# Designing a minibinder against competence protein CoiA

The target is competence protein CoiA from Gammaproteobacteria.

Target sequence: MAFICIKNDEKIYSFIYSLKDWIALKEDKASSFNMACCGNQAILKTSKLGTQFFAHKAKPKDSNCSTGGETAEHMHIKYLVMKELDRNGWNVEVEKRGVTPSGEEWIADIYVEKGKAKIAIEVQWSPQTFIETKRRQEKYAQSGVRCKVCVVA

Starting binder sequence: QLVVTLERVRTKNGRLFIQLTFPKKNSPKPITIRIHFPGVDDDSGDLIDKLLSILIRVLRKAFSRAFSR

All structures here are computed models, and the binding outcomes are predicted from them rather than measured.

1. Arg10→Ser + Pro28→Tyr + Leu47→Trp + Val58→Lys makes predicted binding far weaker, and the candidate cannot be placed reliably. In the starting binder's helix, Leu47 rests against target Trp90, Lys114 and Ala117, and Val58 against target Leu80, Val81 and Glu84. Binder Arg10 and Pro28 make little or no contact. Extra bulk at 47 or charge at 58 could disrupt the packing, but neither is tested alone.

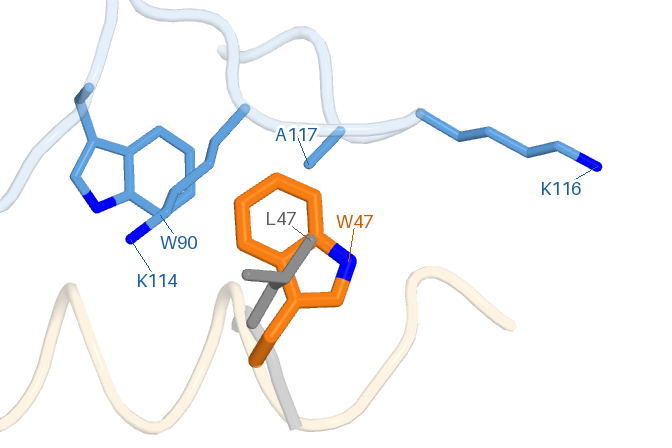
Leu47→Trp overlaid on the earlier pose near target Trp90 and Lys114, with the old side chain gray, the new one orange and target residues blue. In every panel, a dashed line is a polar contact in that particular model; only those that persist from model to model count as bonds in the text.

2. Ile54→Thr is predicted to bind worse than the parent sequence, still the starting design. This helix isoleucine lies against target Glu84, Leu85 and Asn88. Threonine loses the Asn88 contact and the binder shifts, suggesting that a smaller, more polar side chain covers this patch less well.

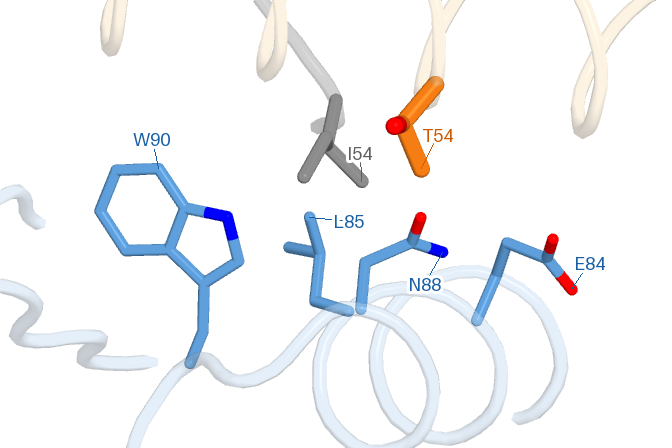
Ile54→Thr beside target Glu84, Leu85 and Asn88.

3. Pro30→Met + Arg34→Lys + Leu51→Ile + Arg60→Asn is disfavored by the calculation. On the binder's third strand, position 30 trades packing against target Pro127 and Gln128 for a backbone hydrogen bond with Ser126. Binder Lys34 keeps the backbone bond to target Glu122, Ile51 still meets target Trp90 and Ile119, and position 60 stays out of contact. The pose moves, and no single cause stands out.

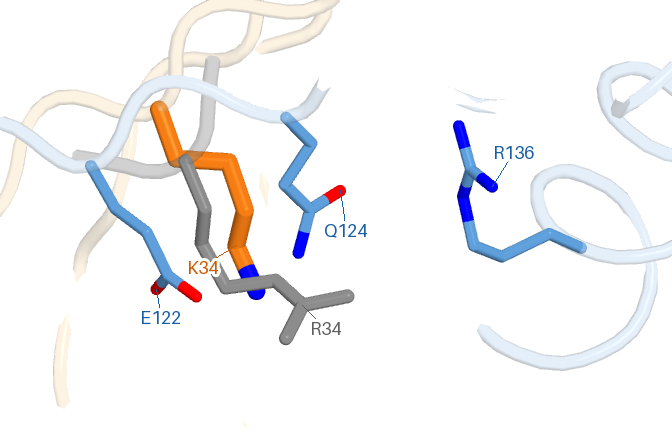
Arg34→Lys with target Glu122, Gln124 and Arg136.

4. Pro38→Leu comes out ahead in the prediction. Proline, on the third strand, touches target Trp106 and Ile119. Leucine reaches target Trp106, Tyr111, Lys118 and Ala120, and both it and binder Gly39 form backbone hydrogen bonds with Lys118. Unlike proline, leucine has a backbone NH and readily adopts an extended shape, which probably lets the strands pair further. This candidate becomes the parent sequence.

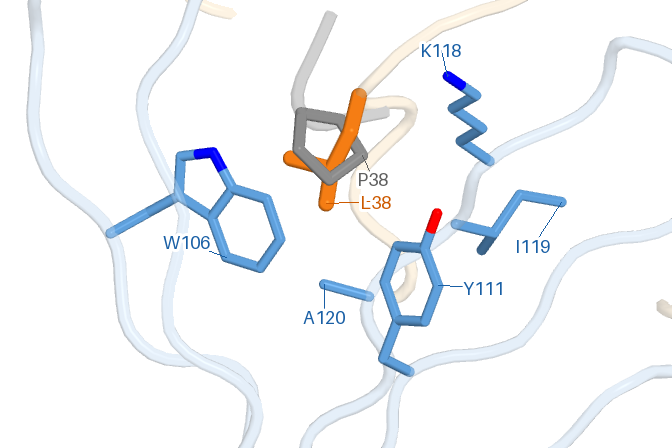
Pro38→Leu among target Trp106, Tyr111, Lys118 and Ala120.

5. Gly39→Glu leaves predicted binding about the same. This third-strand position keeps its backbone bond with target Lys118 and adds packing and a salt bridge to it. The cost of partly removing water from the charges may offset their attraction. Glycine stays for the next candidate.

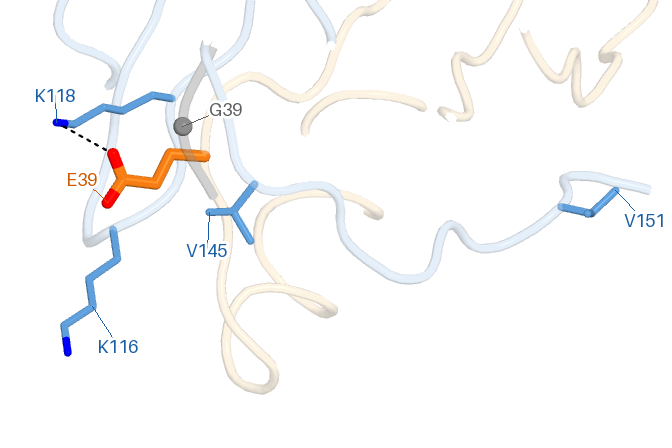
Gly39→Glu near target Lys116 and Lys118.

6. Leu6→Ile draws level with the parent sequence in the prediction and is not kept. Leucine, on the first strand, has no consistent target contact, and isoleucine only grazes target Cys147, Lys148 and Cys150, so little appears to be at stake.

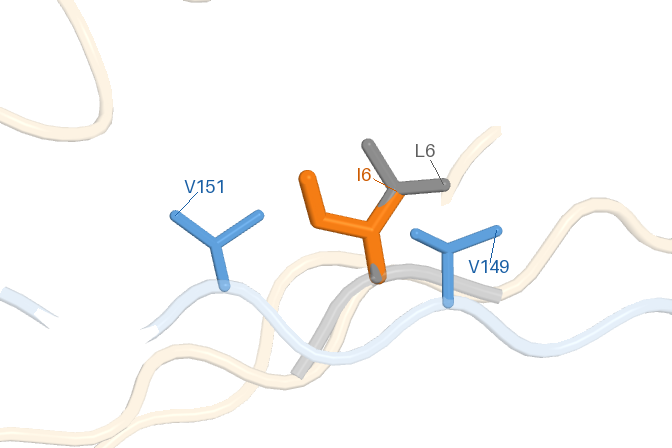
Leu6→Ile near target Val149 and Val151, with the old binder overlaid on the new pose.

7. Ile33→Arg is expected to be a far weaker binder and yields no trustworthy pose. The third-strand isoleucine only brushes target Val81, Ile121, Glu122 and Val123. These neighbors are mostly nonpolar, however, so a long, charged side chain may be hard to accommodate. Light contact does not mean a position is free to vary.

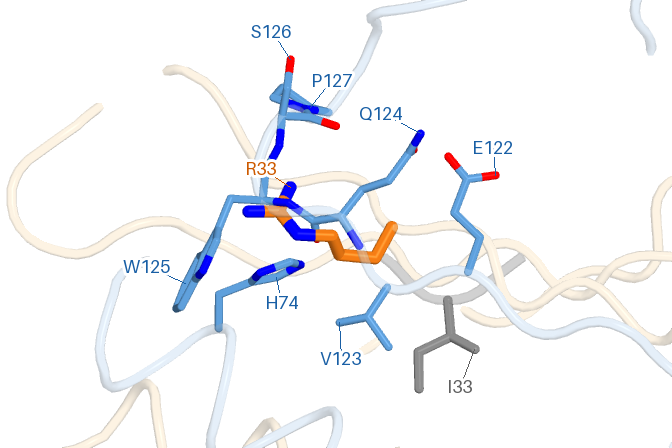
Ile33→Arg overlaid on the earlier pose, beside target Glu122, Val123 and Gln124.

8. With Leu51→Arg, predicted binding is weaker. The helix leucine sits against target Leu85 and Trp90, whereas arginine meets Ala117 instead. As the binder shifts, its Leu47 leaves target Trp90 and its Gly39 loses the backbone bond to target Lys118. New contacts elsewhere apparently cannot make up for disturbing this hydrophobic patch.

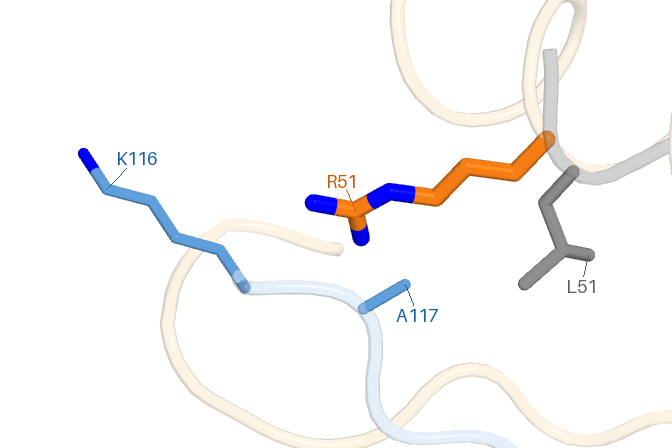
Leu51→Arg near target Lys116 and Ala117, with the old binder overlaid on the new pose.

9. Val40→Ile makes no appreciable difference to the prediction. The loop valine skims target Lys116 and Ala117, and the larger isoleucine settles against Ala117. That extra contact seems too modest to matter, and valine stays.

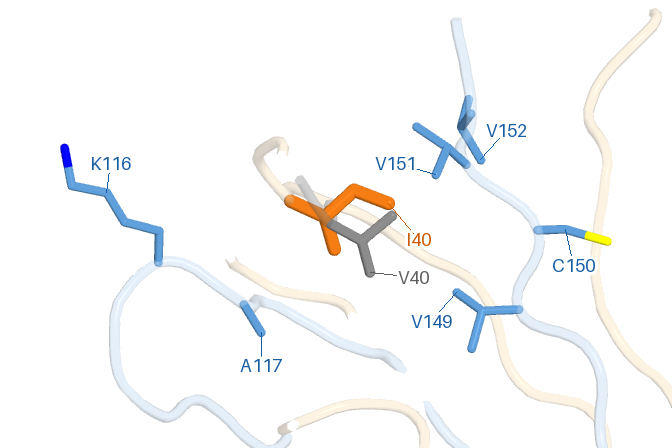
Val40→Ile beside target Lys116 and Ala117.

10. Glu7→Ser + Leu47→Tyr + Leu55→Lys comes out far behind in the prediction, with no dependable pose. In the parent sequence, Glu7 has no stable contact, Leu47 lies against target Trp90 and Lys114, and Leu55 against target Val81 and Ile121. Burying lysine's charge against that last, nonpolar pair is a plausible cause, though the other substitutions may contribute.

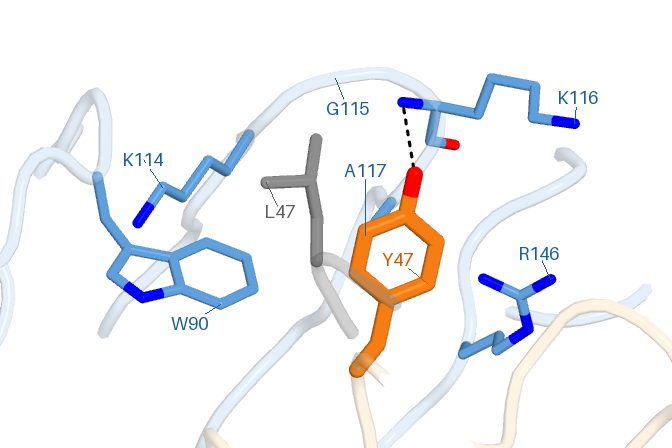
Leu47→Tyr with target Trp90, Lys114 and Ala117.

11. Lys29→Arg + Gly39→Glu + Leu52→Ile is favored by the calculation. On the third strand, Arg29 lies against target Trp125, which lysine only grazed. Binder Glu39 forms a salt bridge with target Lys118 and touches Pro101, while helix position 52 stays out of contact. Since Gly39→Glu alone was neutral, the gain presumably needs another of these substitutions or their combination. All three enter the parent sequence.

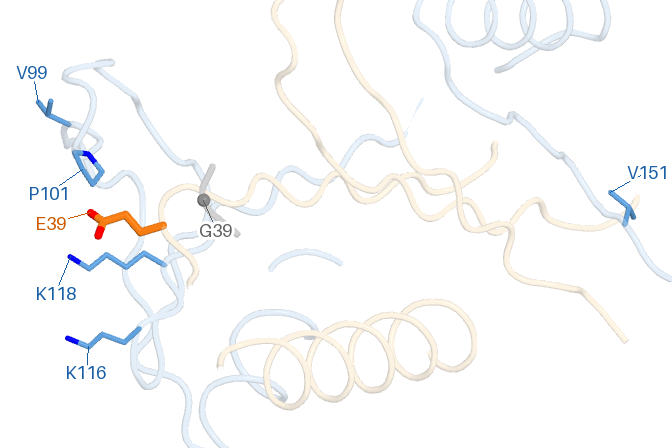
Gly39→Glu with target Pro101 and Lys118.

12. Gln1→Ile + Phe37→Gln + Glu39→Leu is predicted to bind far worse. Binder position 1 is marginal before and after, but Gln37 gives up phenylalanine's packing against target Ile119. Binder Leu39 still touches target Pro101 and Lys118, yet loses both the salt bridge and the backbone bond. These losses probably loosen this end of the third strand, although their shares cannot be separated.

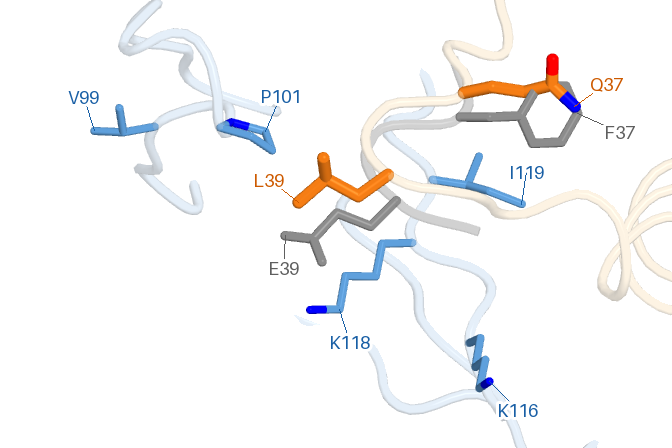
Phe37→Gln + Glu39→Leu near target Pro101, Lys118 and Ile119.

13. Val9→Tyr + Pro30→Gln + Phe37→Leu + Ser44→Glu gives stronger predicted binding. On the first strand, position 9 exchanges target Val145 for Tyr140 and Gln142, and nearby backbone bonds to the target appear. Loop residue Glu44 hydrogen-bonds to the backbone of target Lys116 and Ala117, which the shorter serine hardly reached. Binder Leu37 preserves the contact with target Ile119, while position 30 loses its packing against target Gln128. The credit belongs to the group, which is carried forward whole.

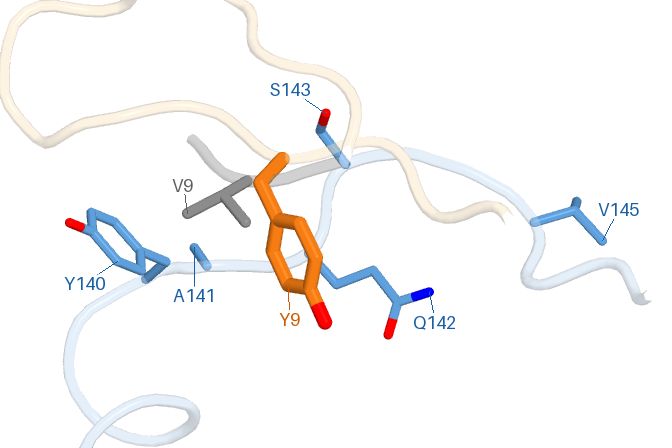
Val9→Tyr beside target Tyr140, Gln142 and Val145.

14. Ala66→Ile is expected to be a stronger binder. Near the end of the helix, alanine touches only target Glu73, whereas isoleucine also reaches Leu49, Ile77 and Trp125. The larger side chain likely fills a hydrophobic space that a methyl group leaves open. Binder Arg29 also gains packing and a hydrogen bond with target Trp125. The substitution joins the parent sequence.

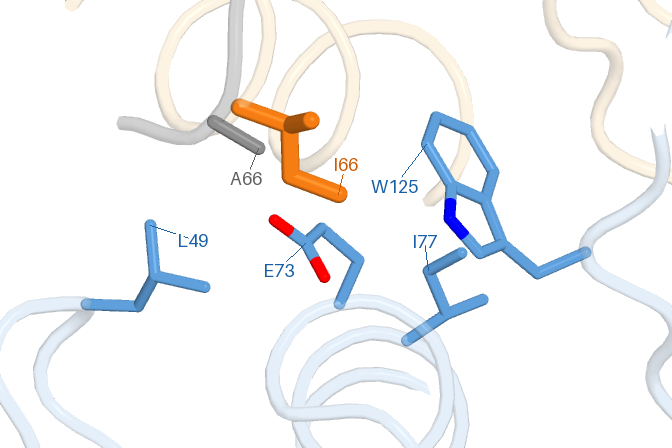
Ala66→Ile among target Leu49, Glu73, Ile77 and Trp125.

15. Lys61→Arg is neither favored nor disfavored by the calculation. Either helix residue lies against target Leu80 and forms a salt bridge with Glu84, consistent with both offering a long stem and a positive tip. Lysine is retained.

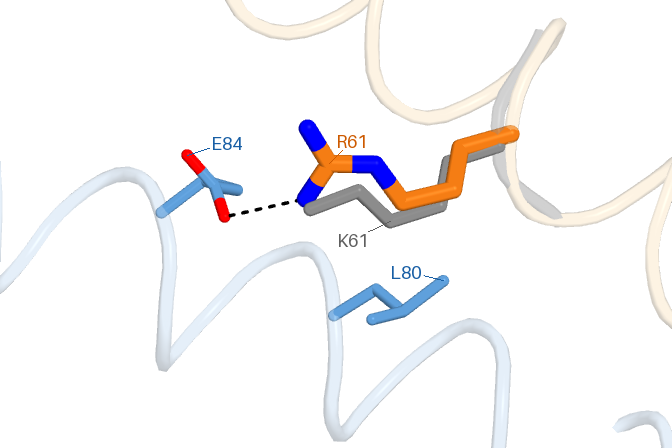
Lys61→Arg near target Leu80 and Glu84, with the old binder overlaid on the new pose.

16. Leu6→Ile, tried on the updated parent sequence, leaves predicted binding essentially unchanged. Leucine brushes target Val145, while isoleucine makes a backbone bond with target Cys150. Binder Asn13 and Phe22 lose their packing against target Glu104 and Val151, respectively, which may cancel any gain. Leucine stays.

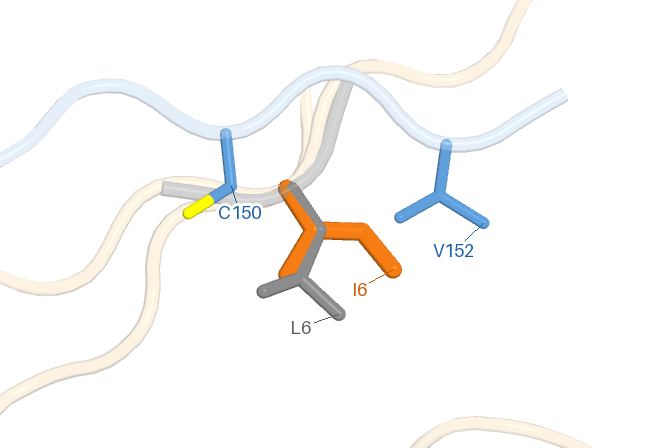
Leu6→Ile near target Cys150 and Val152, with the old binder overlaid on the new pose.

The best design is candidate 14, which has a confidently modeled interface and is predicted to bind far better than the start. It carries Val9→Tyr + Lys29→Arg + Pro30→Gln + Phe37→Leu + Pro38→Leu + Gly39→Glu + Ser44→Glu + Leu52→Ile + Ala66→Ile.

Final binder sequence: QLVVTLERYRTKNGRLFIQLTFPKKNSPRQITIRIHLLEVDDDEGDLIDKLISILIRVLRKAFSRIFSR

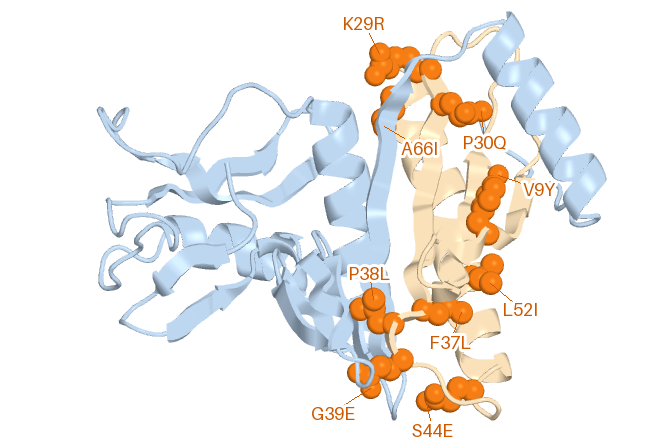
The final complex, with the target pale blue, the binder pale orange and side chains that differ from the start as orange spheres.

The predictions favor a binder whose third strand pairs, backbone to backbone, with the target from Lys118 to Ser126. Along it, they favor leucine over proline at 38, beside target Trp106 and Tyr111, and appear to prefer nonpolar residues at 33 and 37. Binder Arg29, Glu39 and Glu44 add polar contacts with target Trp125, Lys118 and the Lys116–Ala117 backbone, respectively, though each was favored only in combination.

The helix supplies the other main surface. Here the calculation favors hydrophobic side chains at 47, 51, 54, 55 and 58, facing the patch around target Val81, Leu85 and Trp90, and isoleucine at 66, reaching target Leu49, Ile77 and Trp125. Either lysine or arginine suits 61. The predictions argue against arginine at 33 or 51 and threonine at 54. Less certainly, because these came in groups, they also argue against lysine at 55 or 58, large aromatics at 47, and glutamine at 37 together with leucine at 39.